User: How does this minibinder sit on its target, a signal transduction histidine kinase from Eubacteriales?

Target: MTFTEKIEDILPEIDIDTGLMYCGDDEELFEEVVGEFIDGEMTASIEENYENENWKNYQIQVHAVKGTSLTIGAKKLHEEAMEIEQSVKKGDVDFAKEHHEAFMSHYKNVLEGLKRCIE

Starting binder: MTDEEVKEKVAAKLQAAAVAILRRMLEEAGEKYEDVSEEKREEYKAEILRMIFEDFDALLRVLANRYLGSREKAKRFVAKVKAQ

Predicted complex (target, then binder):
């Protein structure tokens, strides 16, 4: 199975064509960028900033997830991060609190699925 | 490799990626890349590069890592370049 075939099998929510586009249609680069998405994940630090109500750093990290999710074609995760980021920017922390757990669960699910694709 | 040499190598790869992205965006809009003026191509590529630089840290780190050989060096390099 090729790397992209594994993604289609394990994580069909990933829009592979979008991820390849941002990587200039370079499949090897796309695989490397997915690897960096995994290796650079921020779940523990996002949770810490959330627990400490450090909304400035929380916003910065969610912004980073918004960008890196899009580069790999994780469009739904990108949208979730974008909505939370926008809410925190305008001071609506209640929205962030309502959606944080689902966002983190989805983020972890995508990470675990992608880890299976590179094994 | 010097930081300046790494910046030049990464910049060249980003220009190629920006061209690929622009070609697909124009194709989806029903336009040909070759029919767009050089001035407009440069404007669009600058916008694409700004988006990559602002939002696509993983791509930047991967490209830098290709030349620096260390994920930690690539992280510091990207952070330094973005602080400028």
């Amino acid at each position: 199975m090729t790397f992209t075939e594994k993604i289609e099998d394990i994580l069909p929510e990933i829009d592979i064509d979008t991820g390849l586009m941002y990587c200039g249609d370079d499949e090897e680069l796309f695989e490397e960028v997915v690897g960096e998405f995994i290796d650079g994940e921020m779940t523990a630090s996002i949770e810490e900033n959330y627990e400490n109500e450090n909304w400035k750093n929380y916003q910065i990290q969610v912004h980073a997830v918004k960008g890196t999710s899009l580069t790999i074609g994780a469009k739904k995760l990108h949208e979730e991060a974008m909505e939370i980021e926008q809410s925190v920017k305008k001071g609506d922390v209640d929205f962030a609190k309502e959606h944080h757990e689902a966002f983190m669960s989805h983020y972890k699910n995508v990470l675990e699925g992608l880890k299976r694709c590179i094994e | 490799m010097t930081d300046e040499e790494v910046k030049e190598k990464v910049a060249a790869k980003l220009q190629a990626a920006a061209v690929a992205i622009l070609r697909r965006m124009l194709e989806e809009a029903g336009e040909k890349y070759e029919d767009v003026s050089e001035e407009k191509r440069e404007e669009y590529k600058a916008e694409i590069l700004r988006m990559i630089f602002e939002d696509f840290d993983a791509l930047l780190r991967v490209l830098a890592n290709r030349y620096l050989g260390s994920r930690e060096k690539a992280k510091r390099f990207v952070a330094k370049v973005k602080a400028q």

Reply: Binder helix 1 lies along target M21 to D26, loop residue F56 meets target Y22, L70 and T71, and helix 3 covers target L29, E32, V33 and E36. Several basic binder residues pair with target carboxylates. Every structure and binding effect here is computed, not measured. Each mutant is compared with the parent, the best design so far.

User: What does A20V do in binder helix 1?

Reply: Predicted binding is much stronger, and this mutant becomes the parent. Alanine touches only target G24, while valine also reaches M21. The added nonpolar contact probably outweighs the loss of binder K13's salt bridge to target D26.

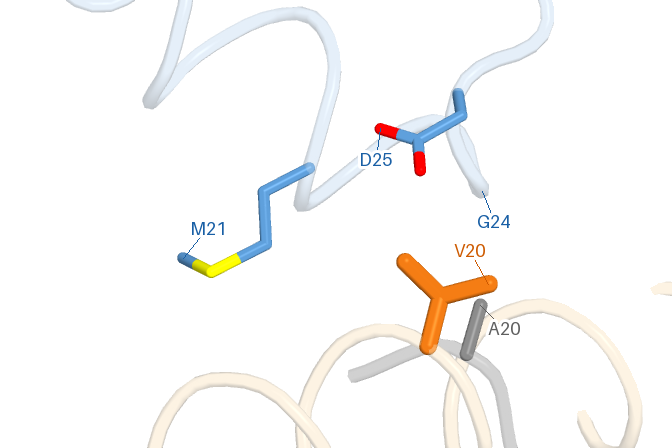
A20V beside target M21 and G24, with the old side chain gray, the new one orange and target residues blue. Dashes in these pictures mark polar contacts in a single prediction; some don't hold up in repeat predictions, and the text doesn't count them.

User: And F56P, in the loop?

Reply: It greatly weakens predicted binding. Phenylalanine rests against target Y22, L70 and T71, whereas the proline mutant cannot be placed reliably. Losing the ring and constraining the backbone may both matter.

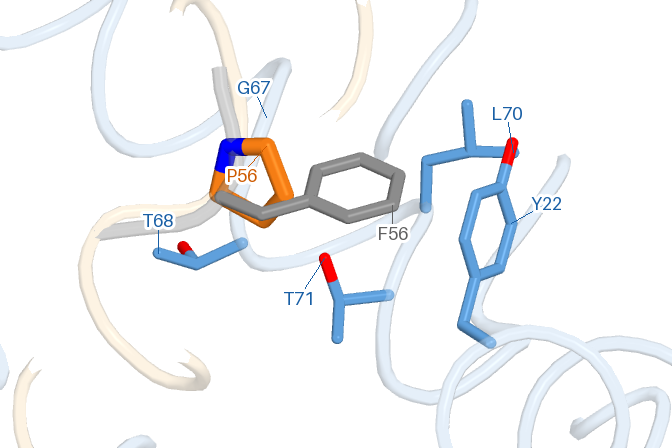
F56P near target Y22, L70 and T71.

User: What about F56D?

Reply: Predicted binding is far weaker. Aspartate hydrogen-bonds to target T71 but gives up Y22 and L70, although binder L59 gains target V33. A charge probably suits this largely nonpolar patch poorly.

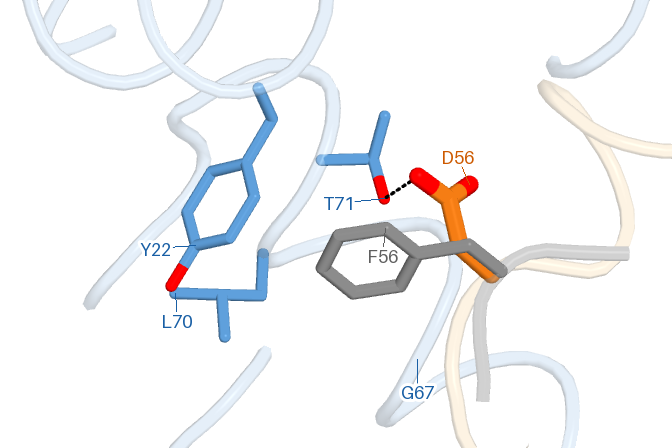
F56D with target Y22, L70 and T71.

User: And F56N?

Reply: Again, predicted binding is much weaker. Neutral asparagine also keeps only target T71, with a hydrogen bond, which suggests that lost packing is costly even without a charge.

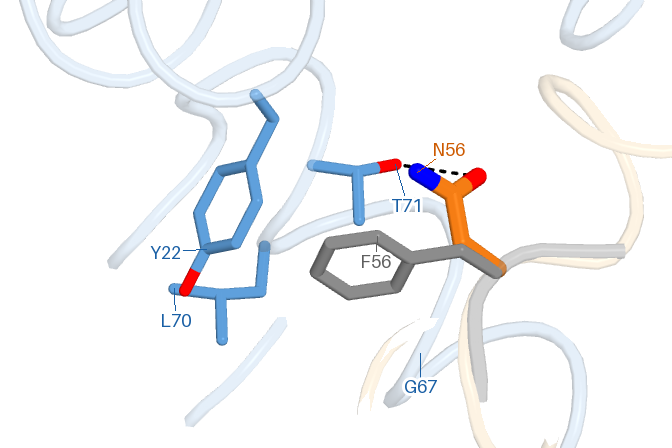
F56N beside target Y22, L70 and T71.

User: How does L59K fare in helix 3?

Reply: Predicted binding drops steeply. Leucine sits against target L29, and the lysine mutant has no dependable modelled position. The cost of burying a charge is a plausible cause.

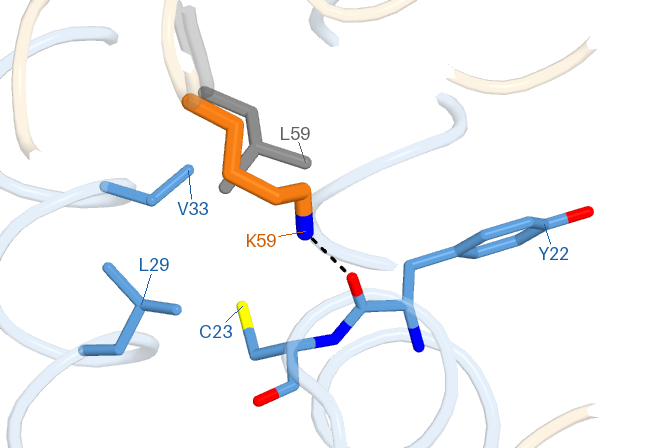
L59K near target L29 and V33.

User: What happens with F56M?

Reply: Predicted binding is about the same, so the parent keeps phenylalanine. Methionine touches the same target residues, Y22, L70 and T71, suggesting that hydrophobic bulk matters more than aromaticity.

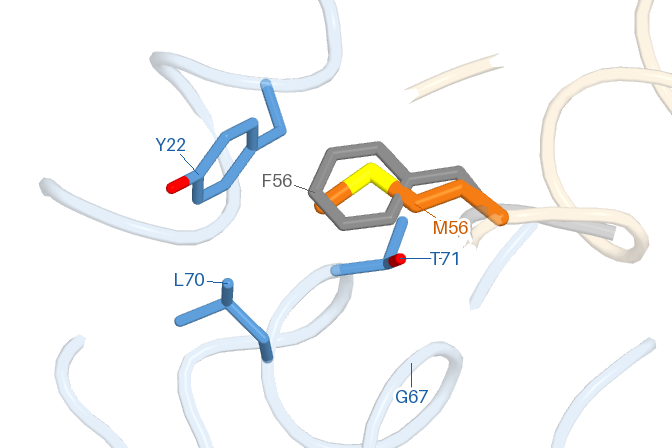
F56M with target Y22, L70 and T71.

User: And L59Q?

Reply: This mutant is predicted to bind far more weakly. Glutamine trades target L29 for V33 and T71, and binder F56 loses target L70. A polar amide seems a poor replacement for leucine here.

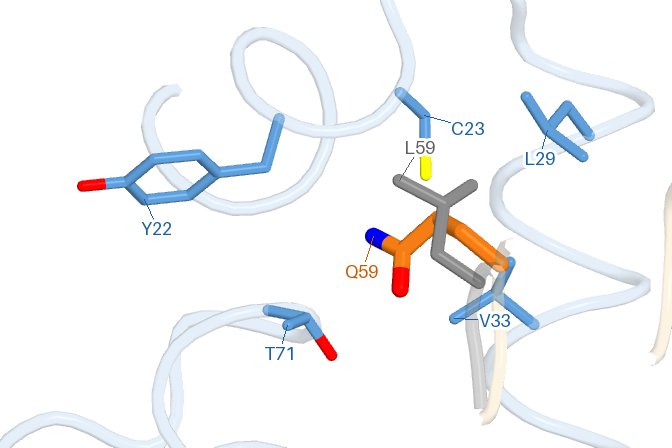
L59Q among target L29, V33 and T71.

User: What does A17Y do in helix 1?

Reply: Predicted binding hardly changes, and alanine stays. It only grazes target M21, Y22 and G24, whereas tyrosine contacts G24 and L29 and hydrogen-bonds to D26. Shifts elsewhere may offset this: binder I21 loses target M21, and binder E28 approaches the like-charged target D17.

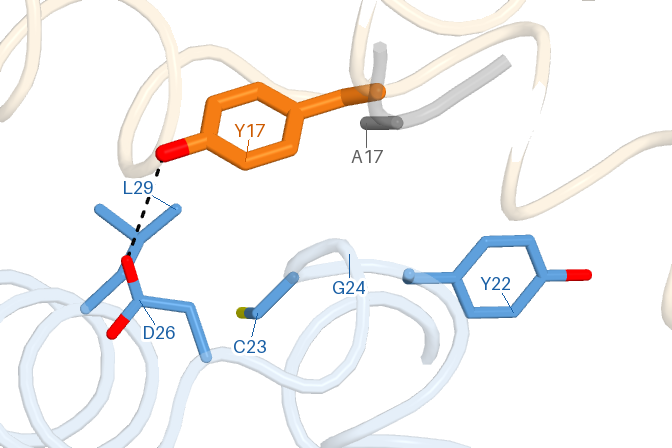
A17Y beside target G24, D26 and L29.

User: What about E54D/L59F?

Reply: Together they make predicted binding much weaker. Binder position 54, in helix 2, loses a faint contact with target H63, while phenylalanine at 59 adds target C23 and V33 to L29. This pair alone cannot show which substitution is responsible.

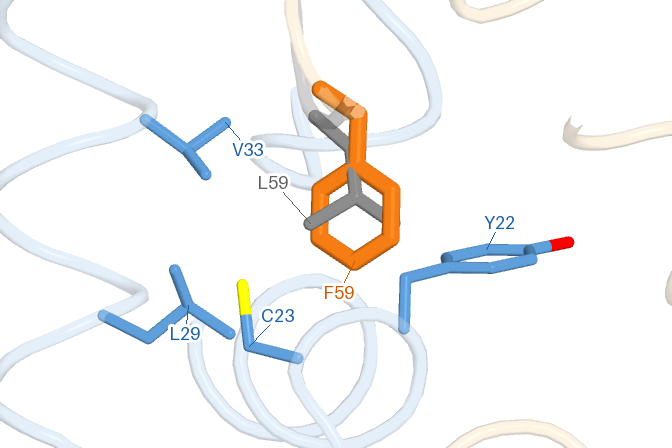
L59F from the double mutant, with target C23, L29 and V33.

User: And L59F alone?

Reply: Predicted binding is also far weaker, so L59F suffices for the damage. The ring reaches the same three target residues, but binder A58 and R61 stop packing against target E36. Its bulk may displace helix 3.

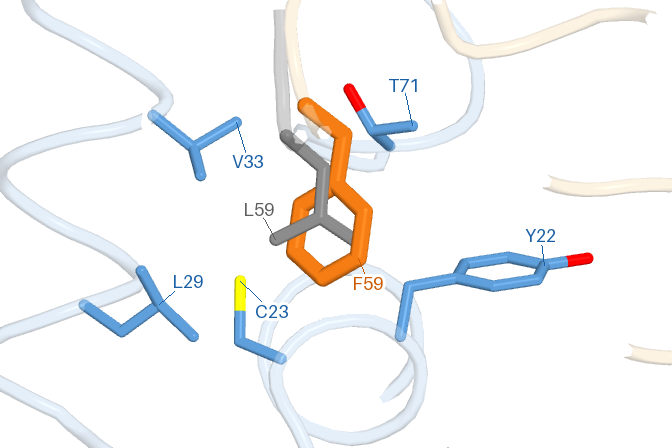
L59F near target C23, L29 and V33.

User: How about R71E, in helix 4?

Reply: That sharply weakens predicted binding. Arginine forms a salt bridge with target E36 and a hydrogen bond to the D39 backbone. Glutamate holds no lasting contact, probably because this acidic patch repels it.

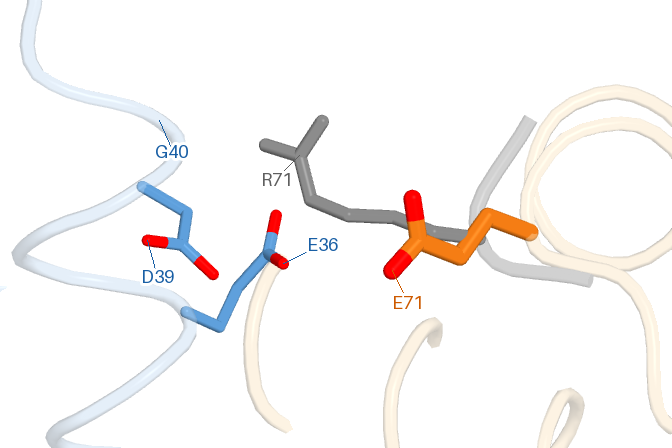
R71E with target E36 and D39.

User: And I21G, in helix 1?

Reply: Much weaker binding is predicted. Isoleucine lies against target M21 and Y22, while glycine merely brushes M21, and binder R71 loses its hydrogen bond to target D39. Glycine removes packing surface and may also loosen the helix.

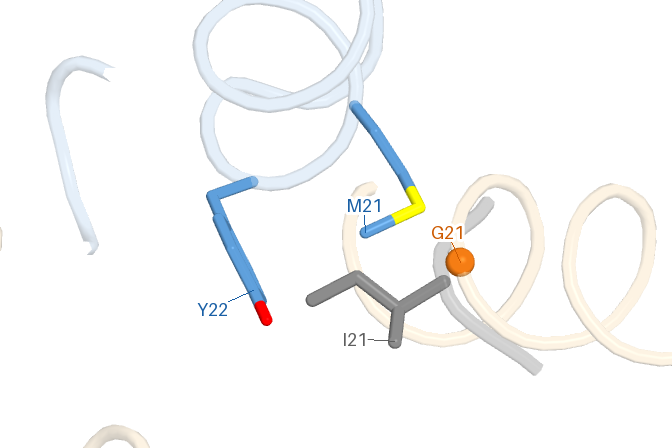
I21G beside target M21 and Y22.

User: What does M25R/R61I do?

Reply: Predicted binding is stronger, and both substitutions join the parent. Binder position 25, in helix 1, has no persistent target contact either way. In helix 3, I61 still rests on target E36 but lacks arginine's salt bridge. The contacts do not explain the gain, and neither substitution can be credited alone.

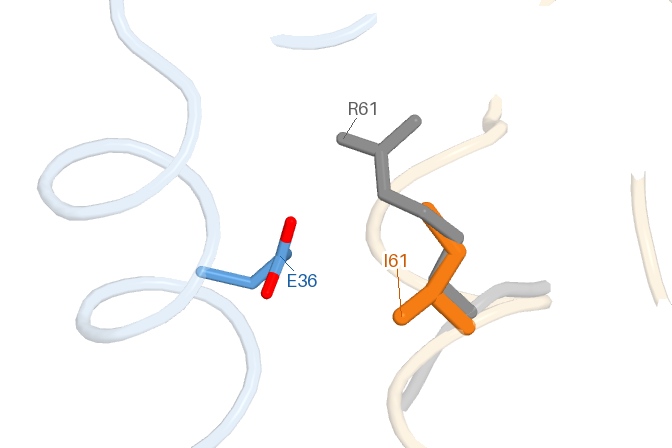
R61I next to target E36.

User: And A17I?

Reply: It strengthens predicted binding and is carried forward. Isoleucine replaces alanine's glancing contacts with packing against target C23 and G24, and binder K13 regains its salt bridge to target D26. The branched side chain probably fills space that alanine leaves open.

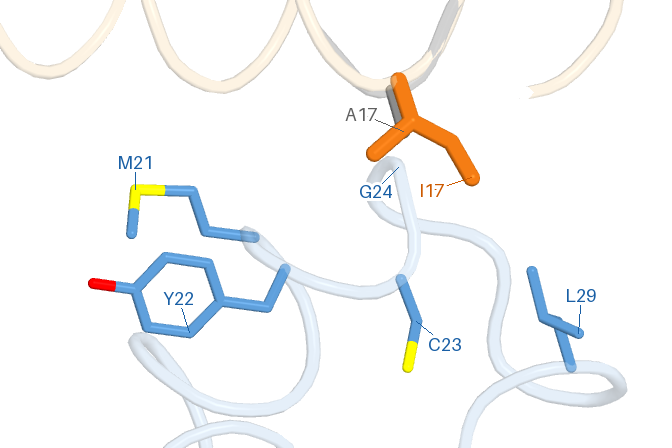
A17I near target C23 and G24.

User: What about R66H, in helix 3?

Reply: Predicted binding is essentially unchanged, so arginine remains. Histidine replaces the salt bridge to target E32 with a hydrogen bond and packing, apparently an adequate exchange, even though binder K13 loses target D26.

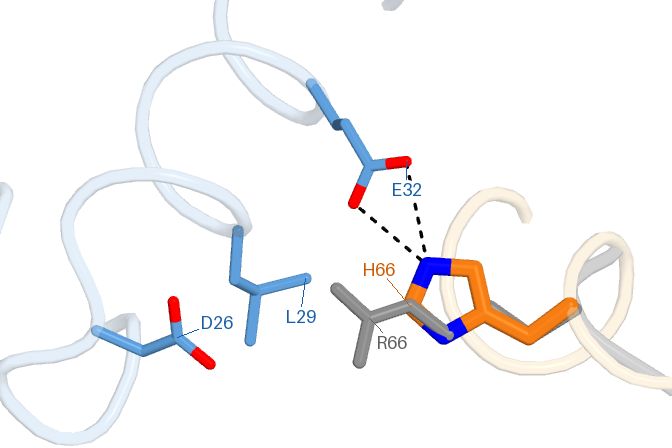
R66H with target D26, L29 and E32.

User: And M51L, in helix 2?

Reply: There is little difference in predicted binding, and the parent stands. Leucine only skims target Y22, where methionine makes fuller contact. Binder V20 loses target M21, while binder R24 gains a possibly compensating salt bridge to target D25.

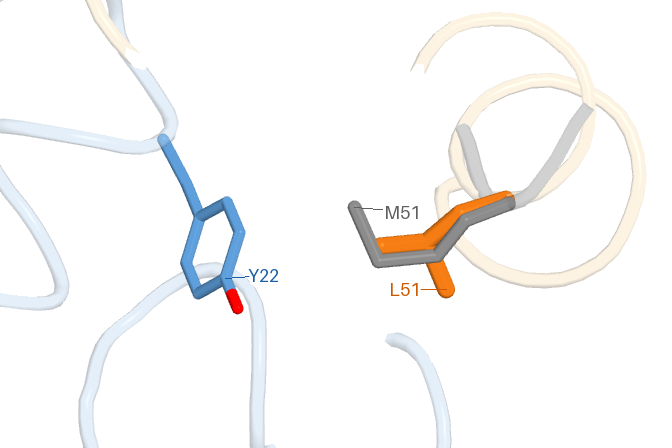
M51L beside target Y22.

User: How does V62F fare in helix 3?

Reply: Predicted binding becomes far weaker. Valine fits against target E32, V33 and E36, and phenylalanine swaps E36 for L29. Binder A58 and I61 also lose target E36, and binder L59 loses target L29, suggesting that the ring crowds out its neighbors.

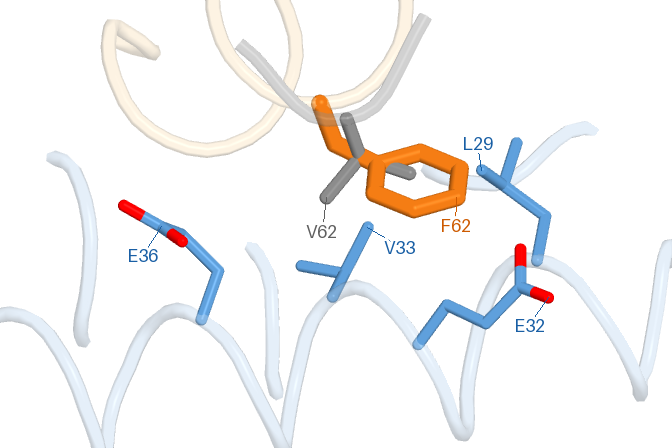
V62F among target L29, E32, V33 and E36.

User: What about T2S?

Reply: Predicted binding stays level, and the substitution is not kept. Neither side chain in this N-terminal binder loop consistently touches the target.

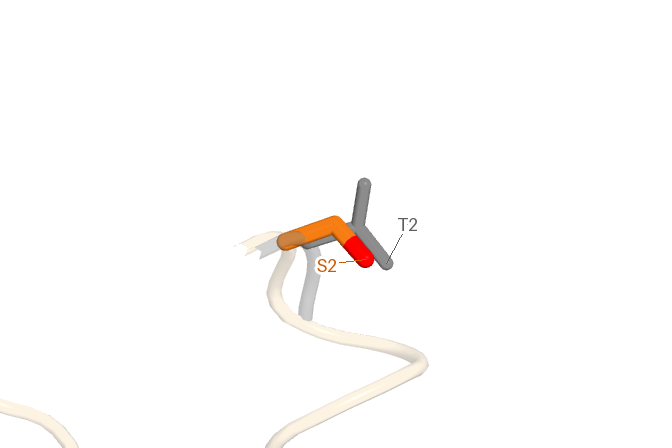
T2S, with no target residue close enough to draw.

User: And I21R/R71E?

Reply: The pair leaves predicted binding much weaker. Binder R21 keeps isoleucine's contacts with target M21 and Y22 and adds a hydrogen bond to the Y22 backbone. Binder E71 replaces arginine's bonds with a like charge near target E36 and D39. R71E is harmful alone in an earlier parent and could account for this, leaving the effect of I21R unknown.

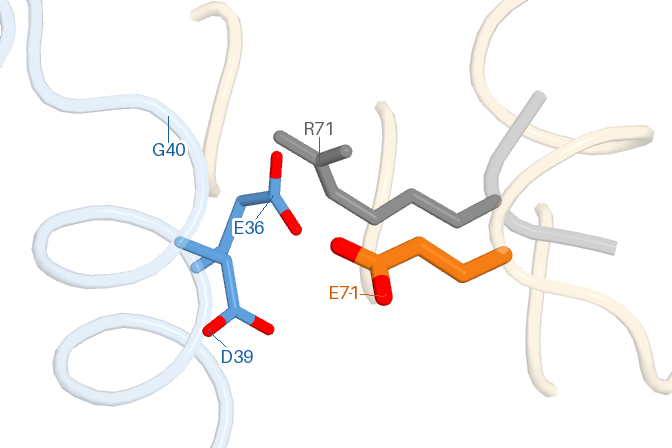
R71E from the double mutant, near target E36 and D39.

User: Which design is best overall?

Reply: It is A17I/A20V/M25R/R61I, with far stronger predicted binding than the start: MTDEEVKEKVAAKLQAIAVVILRRRLEEAGEKYEDVSEEKREEYKAEILRMIFEDFDALLIVLANRYLGSREKAKRFVAKVKAQ

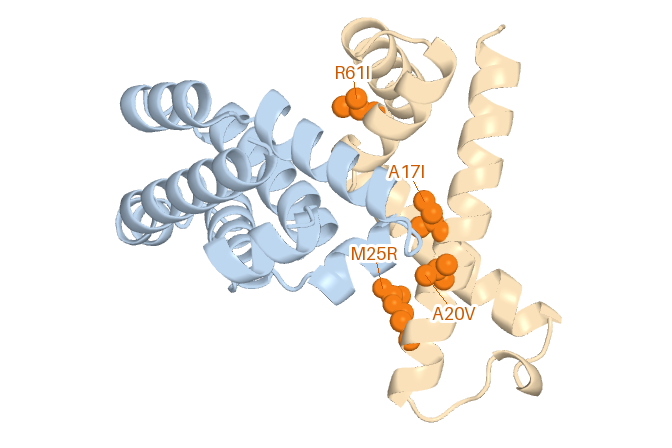
The final complex, with the target pale blue, the binder pale orange and side chains that differ from the start as orange spheres.

User: What does this target want from a binder?

Reply: The predictions favor well-fitted hydrophobic side chains bordered by partners for the target's acidic residues. On binder helix 1, they favor branched I17, V20 and I21 against target M21 to G24. Binder position 56 calls for a large nonpolar residue, phenylalanine or methionine, over target Y22, L70 and T71. On binder helix 3, L59 and V62 suit the surface around target L29 and V33, and in helix 4, R71 complements target E36 and D39. M25R/R61I is favored as a pair, while binder positions 2, 51 and 66 tolerate the substitutions tried.

In the binder, the predictions argue against proline or small polar residues at 56, lysine or glutamine at 59, phenylalanine at 59 or 62, glycine at 21 and a negative charge at 71.